The target is a Costars domain-containing protein from Chytridiomycetes, possibly a single domain of it.

Target sequence: MTAAVTEEVKQLVQEIMRLGTKNSNGVWVVKFGVIVRDERCGDIFEALVGTLKAAKKRGVIDYKSELLLQNVHDDVDIILLTESPQQ

Starting nanobody, numbered sequentially along the chain: QVQLQESGGGLVQPGGSLRLSCAASGSIDDDDILGWYRQAPGKQREPVAISLTPDSLWYAEPVKGRFTISRDNAQNKVYLQMNSLKPEDTAVYYCWLVAESRLTESWGQGTQVTVSS

Structure prediction before any mutation:
Amino acid sequence: MTAAVTEEVKQLVQEIMRLGTKNSNGVWVVKFGVIVRDERCGDIFEALVGTLKAAKKRGVIDYKSELLLQNVHDDVDIILLTESPQQ
Amino acid sequence: QVQLQESGGGLVQPGGSLRLSCAASGSIDDDDILGWYRQAPGKQREPVAISLTPDSLWYAEPVKGRFTISRDNAQNKVYLQMNSLKPEDTAVYYCWLVAESRLTESWGQGTQVTVSS
């Protein structure tokens, strides 16, 4: 696992908190359609779907879909599981 | 960055079949995300078939049961078998790869598929 992947996952956490909202349980949530279209995220993440897959694999985020494709999965919630991903 | 080159496109009659191939310039790992997108004239590029892993596959609804994606990691190749082709399948087909280890994205230059009587 490369340092670049770890850094992208840390940055992803920050962007989820910037773009998302806290739900009634105090958990950050953002729609995939919102994050995939955000101009800043487009500048940060070359392959956002890969970054999201890596973050889910590490237990940093969760989402109820095996795959996230723009215009197909826009309404899928991305849920933040930790604000401080392990290095 | 992995470079991708498609082949196998062409002109085919409705009901026919084509097999697209995509050669990758570097290694393909099981955790890489691979797929095929297509773009018809005047339309946005859309996903057609995606392999999240060798065992986890997604197909767009209009192609389910007709198209099959596969990968050969040993030969650095991705395939799209297209059966029962229809005029609405006419498009430029693009190979797509997300390399998990670097979080990079690669696109091929595209291959034209034309389904016409």

All structures and binding changes here were predicted by computer, not measured in the lab.

Trial 1 made the substitutions L52->E/W58->Y in the binder's CDR2. L52 had packed against target K53 and E66, and W58 against target L67, L69 and V72. The binder was predicted to hold the target more firmly, and both substitutions were kept. Y58 covered the same hydrophobic patch, while E52 packed against K53 and L67 and formed a salt bridge and a backbone hydrogen bond with K53. An acid plausibly suited this lysine better than leucine had.

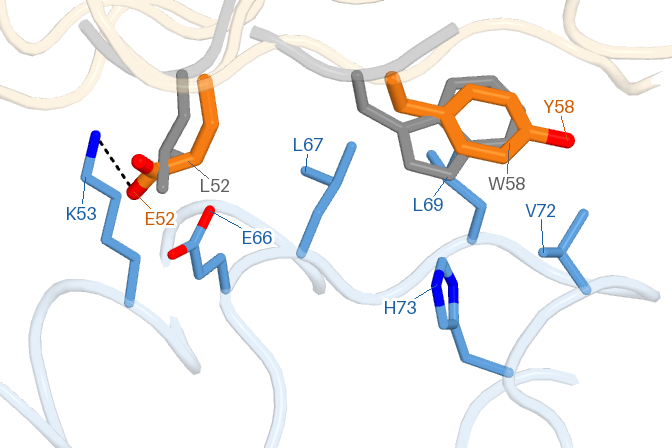
L52->E/W58->Y near target K53, E66, L67, L69 and V72, with old side chains gray, new ones orange and target residues blue. Each close-up shows one of several predicted models, with close polar atoms joined by dashes; the text goes by what most predictions agree on, which may be fewer bonds.

Trial 2 tested D31->E/E105->V. In CDR1, D31 had made a salt bridge with target K57 and a backbone hydrogen bond to K53. In CDR3, E105 had touched target A47 and hydrogen-bonded through its backbone to E46. Predicted binding was far looser than for the best design so far. No reliable complex emerged, so neither substitution could be singled out.

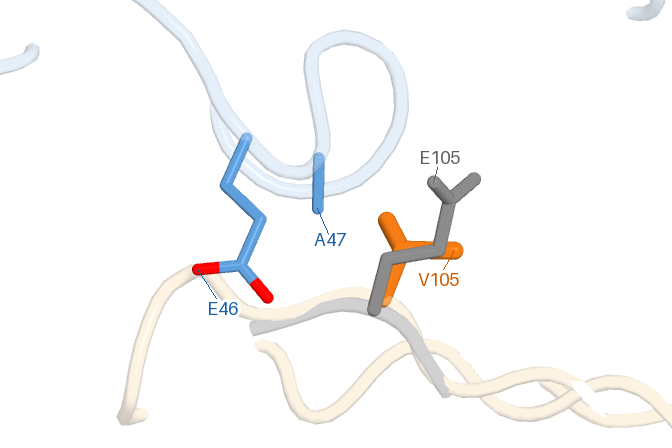
E105->V near target E46 and A47, overlaid on the earlier design's pose.

Trial 3 introduced Y58->L/T104->V, where Y58 had covered target L67, L69 and V72, and T104 in CDR3 had rested on target E46. Predicted affinity came out far behind. V104 still met E46, but L58 only grazed target H73, and the salt bridges from binder E52 and E100 disappeared. Leucine probably could not span the patch as a ring did.

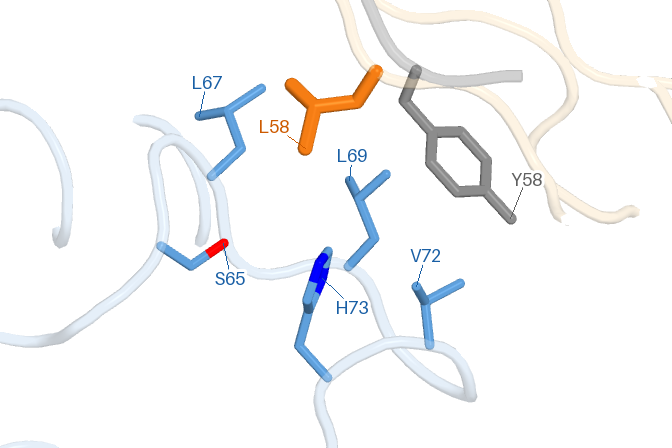
Y58->L near target L67, L69, V72 and H73.

Trial 4 combined D31->Y/S56->H. D31 had engaged target K53 and K57, and S56 in CDR2 had hydrogen-bonded to target E66. The modelled complex was much looser. H56 packed against E66 and L67, but Y31 found no stable partner, and binder I33 and I50 lost contact with target V49 and L67, respectively. Losing the acid and adding bulk may have unsettled the fit.

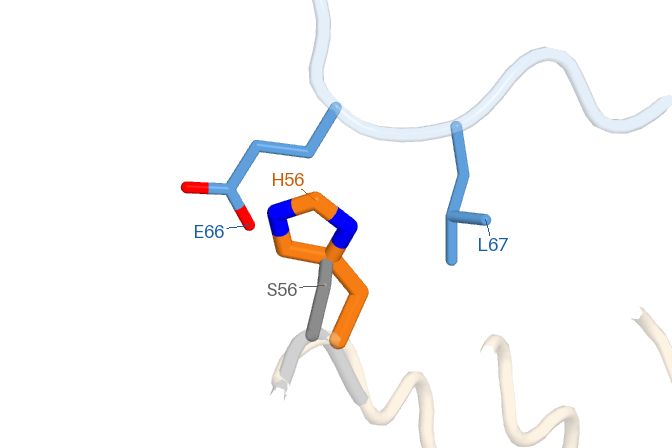
S56->H beside target E66 and L67.

Trial 5 applied E100->M/L103->G to CDR3. E100 had formed a salt bridge with target K57, and L103 had nestled among the helical target residues V5, E8, G50 and T51. The binder was predicted to hold the target far less firmly, and could not be placed with confidence. Glycine has no side chain to fill the leucine's space, a likely cost, though the salt bridge was removed too.

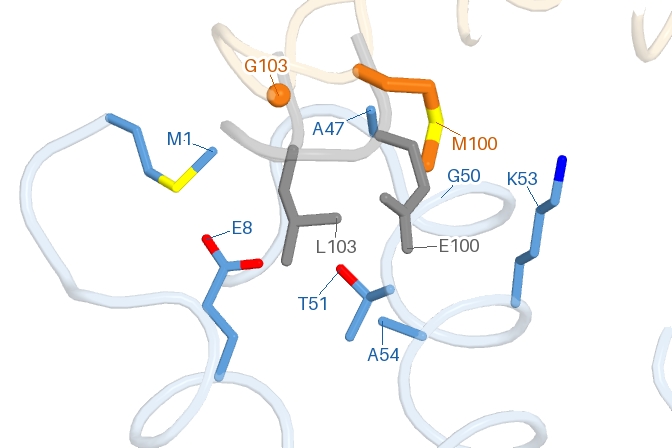
E100->M/L103->G near target E8, G50, T51, K53 and A54.

Trial 6 tested V98->E/R102->M in CDR3. V98 had packed against target A47, while R102 had no lasting contact. The result was a much looser predicted binder, with no dependable pose. A charge pressed against the small, nonpolar A47 may have been responsible.

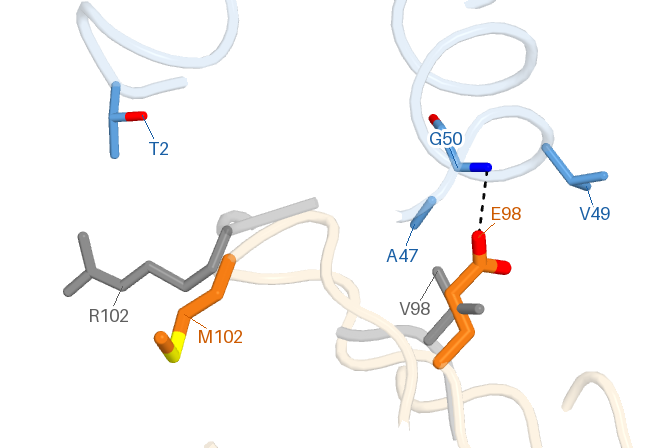
V98->E/R102->M near target T2, A47, V49 and G50.

Trial 7 paired E100->M/E105->Q. E100 had bridged to target K57, and E105 had contacted target E46 and A47. Predicted affinity came out ahead, and this became the best design so far. M100 lay against target G50, K53 and A54, Q105 added a hydrogen bond to the backbone of E46, and binder D31 gained a salt bridge with K53. Methionine probably suited the helix surface left open by glycine and alanine. Its presence here also pointed to L103->G as the problem in trial 5.

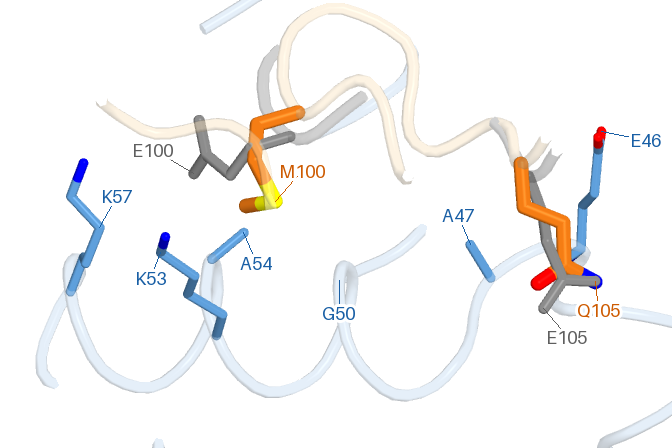
E100->M/E105->Q near target E46, A47, G50, K53, A54 and K57.

Trial 8 made S56->A/T104->S, changing the residues that had hydrogen-bonded to target E66 and packed against target E46. The modelled complex was about as tight as with the best design so far, which stayed in place. Both new side chains only brushed the target, suggesting that the original contacts contributed little.

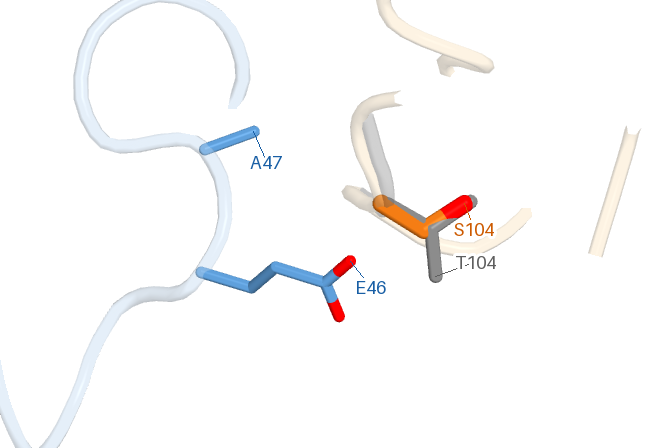
T104->S beside target E46 and A47.

Trial 9 introduced I50->W/E52->Q in CDR2. I50 had packed against target L67 and L69, and E52 had held a salt bridge with target K53. The binder was predicted to hold the target less firmly. W50 reached target V49, L68 and L69, while binder W96 lost V49. Q52 hydrogen-bonded to K53 and the E66 backbone but could not form the salt bridge. Either crowding or the missing charge could have explained the decline.

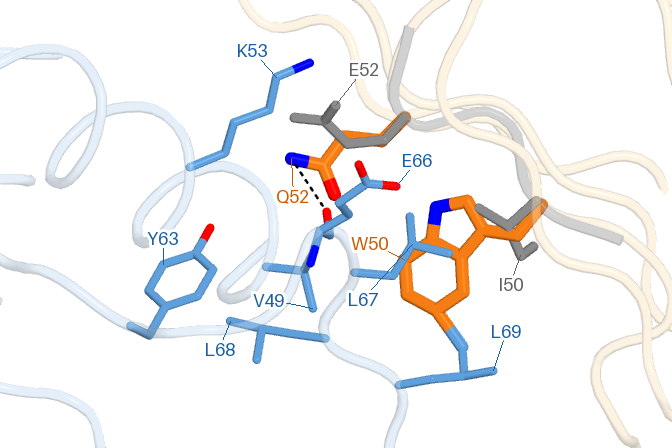
I50->W/E52->Q near target V49, K53, E66, L67, L68 and L69.

Trial 10 tested Y58->N/Q105->N. Y58 had rested on target L69 and V72, and Q105 had hydrogen-bonded to target E46 and touched A47. This was a far looser predicted binder, without a reliable pose. A small polar residue at 58 was probably a poor match for the hydrophobic patch, although the shortening at 105 may also have mattered.

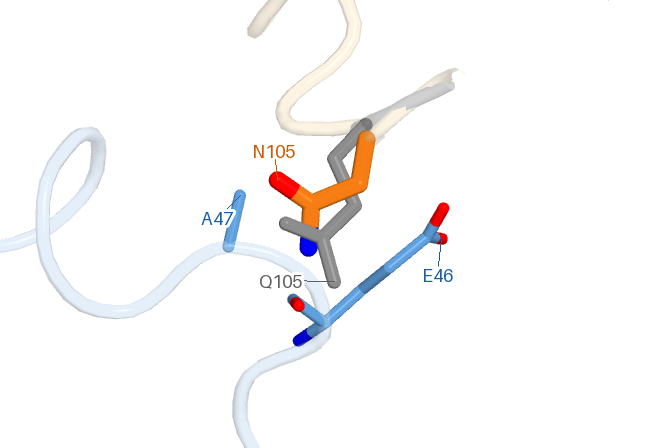
Q105->N near target E46 and A47, overlaid on the earlier design's pose.

Trial 11 combined D31->N/S56->N. D31 had salt bridges with target K53 and K57, and S56 a hydrogen bond to target E66. Predicted affinity came out about even, and neither substitution was kept. N31 hydrogen-bonded to K53 through both backbone and side chain, and N56 bonded to the E66 backbone. A short polar residue apparently sufficed at 31, even without a charge.

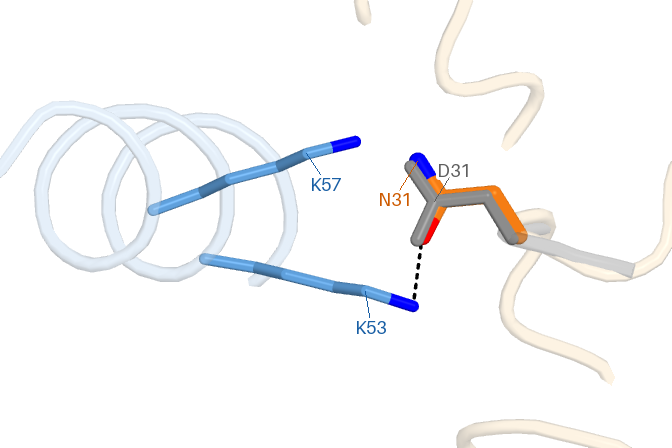
D31->N beside target K53 and K57.

Trial 12 applied E52->D/Q105->E, where E52 had engaged target K53 and L67, and Q105 target E46 and A47. The modelled complex was about as tight as before, and the pair was not adopted. D52 preserved the salt bridge, so either acid seemed to serve. E105 kept only its backbone hydrogen bond to E46, hinting that M100 had supplied more of the gain in trial 7.

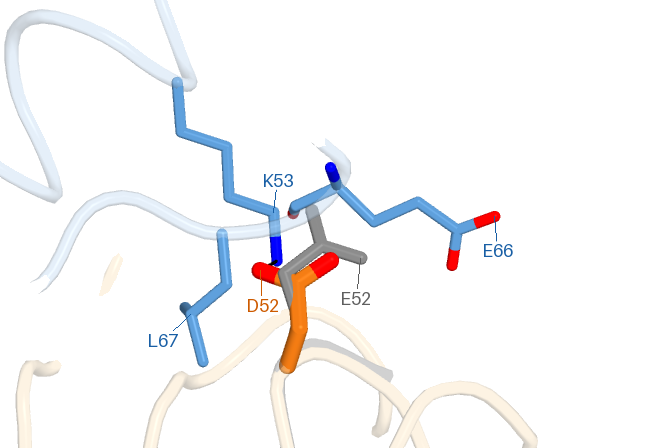
E52->D near target K53, E66 and L67.

Trial 13 made Y58->W/Q105->E. Y58 had packed against target L69 and V72, and Q105 had contacted target E46 and A47. The binder was predicted to hold the target about as firmly, so nothing was carried forward. W58 covered L67, L69 and V72, and E105 still met E46 and A47. Either ring seemed adequate, which suggested that E52 had driven the gain in trial 1.

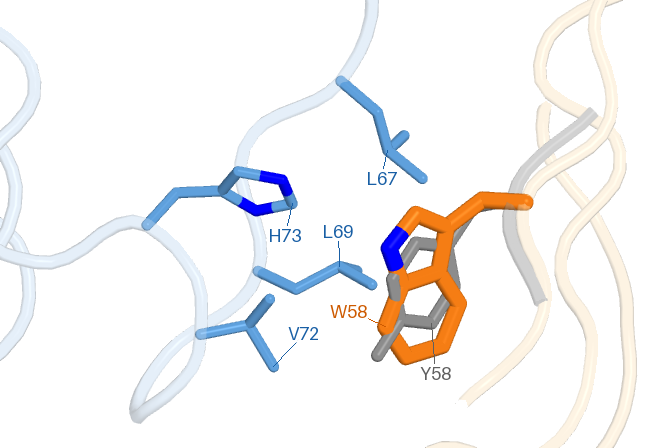
Y58->W near target L67, L69, V72 and H73.

Trial 14 tested D31->Y/E52->R. Both acids had formed salt bridges with target K53, and D31 also with K57. Predicted binding was far looser, and no credible pose was found. The variant removed both partners of K53 and brought a positive charge near it, which probably caused repulsion.

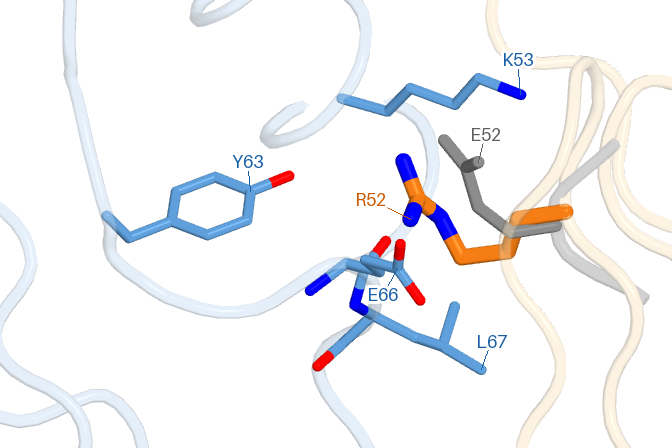
E52->R near target K53, E66 and L67, overlaid on the earlier design's pose.

Trial 15 introduced Y58->I/V98->T. Y58 had covered target L69 and V72, and V98 had packed against target A47. Predicted affinity fell far behind, with no dependable placement. As with leucine and asparagine, losing the ring at 58 was a likely cause, but threonine's hydroxyl beside A47 could have contributed.

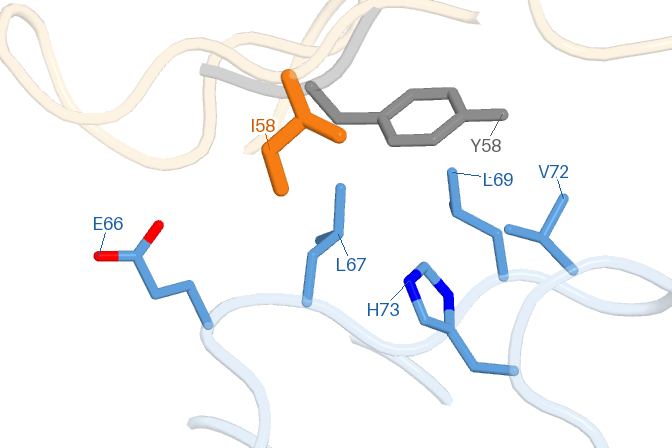
Y58->I near target L67, L69 and V72, overlaid on the earlier design's pose.

Trial 16 paired V98->F/S101->T in CDR3. V98 had sat against target A47, and S101 had grazed target T2 and V5. The modelled complex was much looser and its pose uncertain. Phenylalanine may have been too large for the space. Together with the glutamate and threonine variants, this suggested that 98 needed to be both small and nonpolar.

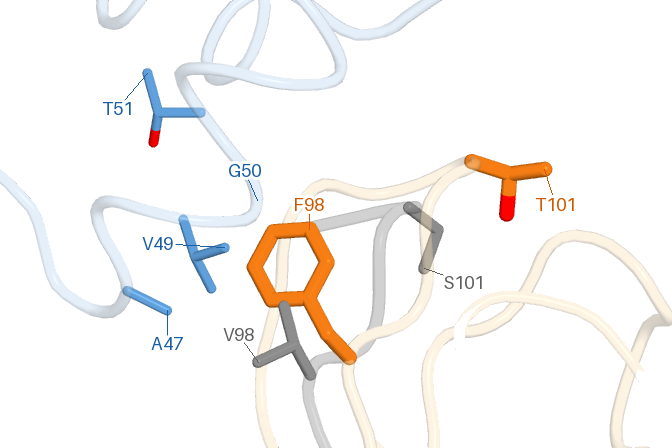
V98->F/S101->T near target A47, V49, G50 and T51.

Trial 17 combined L34->M/S56->N. L34 in CDR1 had no lasting target contact, and S56 had hydrogen-bonded to target E66. The predicted hold on the target was about the same, and neither was retained. M34 also stayed out of contact, while N56 packed against E66 and bonded to its backbone, plausibly standing in for serine.

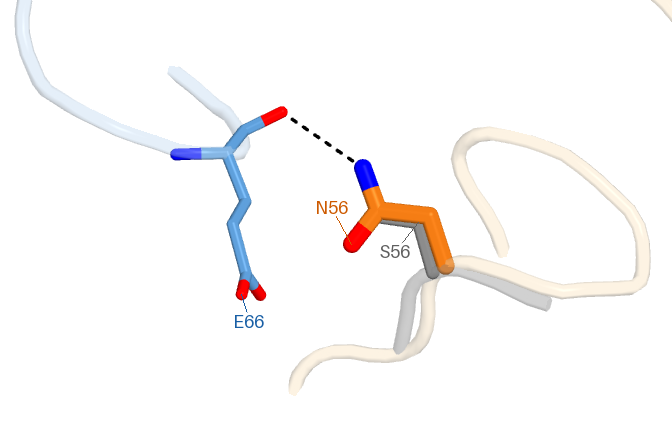
S56->N beside target E66.

Trial 18 applied D31->K/I50->L. D31 had paired with target K53 and K57, and I50 had packed against target L67 and L69. The result was a far looser predicted binder. K31 hardly reached K53, L50 kept only L69, and binder I33 lost target V49. A lysine facing two lysines was probably repelled, though the reduced packing may have added to the loss.

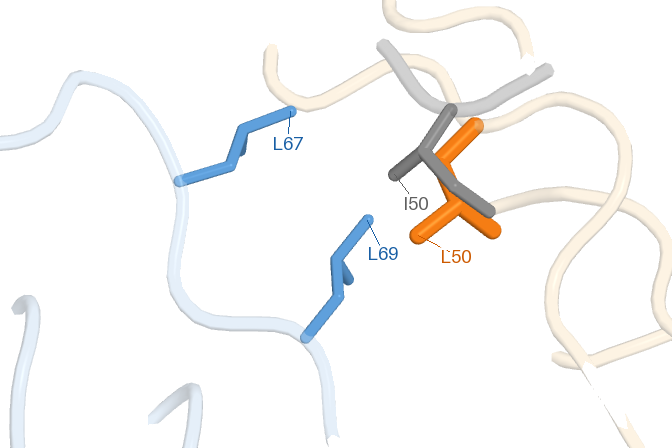
I50->L beside target L67 and L69.

Trial 19 tested E52->D/D55->R in CDR2. E52 had engaged target K53 and L67, while D55 had no stable contact. Predicted affinity came out about even, leaving the best design so far unchanged. D52 reproduced the glutamate's contacts, and R55 stayed clear of the target, which probably explained why this charge reversal was tolerated.

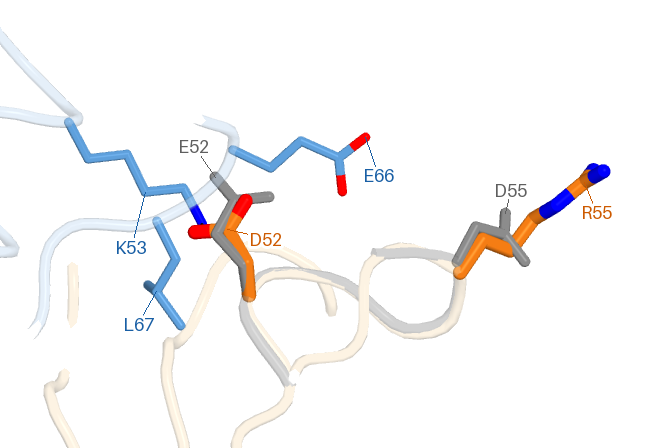
E52->D/D55->R near target K53, E66 and L67.

The best design overall came from trial 7. It carried L52->E/W58->Y/E100->M/E105->Q and was predicted to bind far more tightly than the starting nanobody.

Final sequence: QVQLQESGGGLVQPGGSLRLSCAASGSIDDDDILGWYRQAPGKQREPVAISETPDSLYYAEPVKGRFTISRDNAQNKVYLQMNSLKPEDTAVYYCWLVAMSRLTQSWGQGTQVTVSS

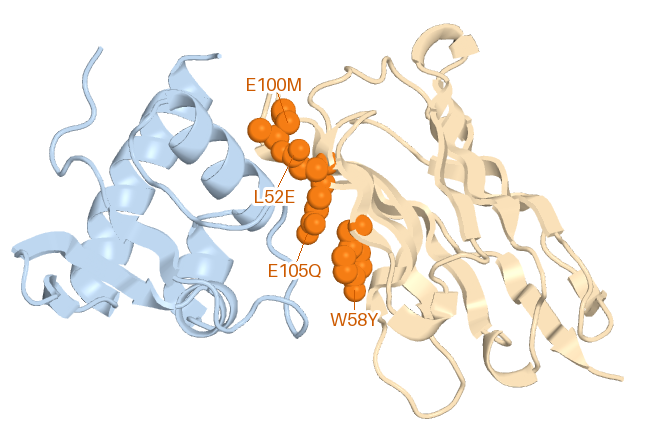
The final complex, with the target pale blue, the binder pale orange and the side chains that differed from the start as orange spheres.

Because substitutions came in pairs, preferences at single positions remained inferences. Around target K53 and K57, the predictions favored an acid at binder position 52 and a short polar residue, D or N, at 31. On the target's L67, L69 and V72 patch, they favored Y or W at binder 58, supported by I50 and the framework residue P47. Along the target's helices, they favored nonpolar packing: binder I33 and W96 on V49, V98 on A47, M100 across G50, K53 and A54, and L103 among V5, E8, G50 and T51. Binder position 105 accepted Q or E, both with a backbone hydrogen bond to target E46, and 56 accepted S, A or N. The predictions argued against positive charge at 31 or 52, longer side chains at 31, bulk at 50 or 56, losing the ring at 58, a polar or large residue at 98, and removing the side chain at 103.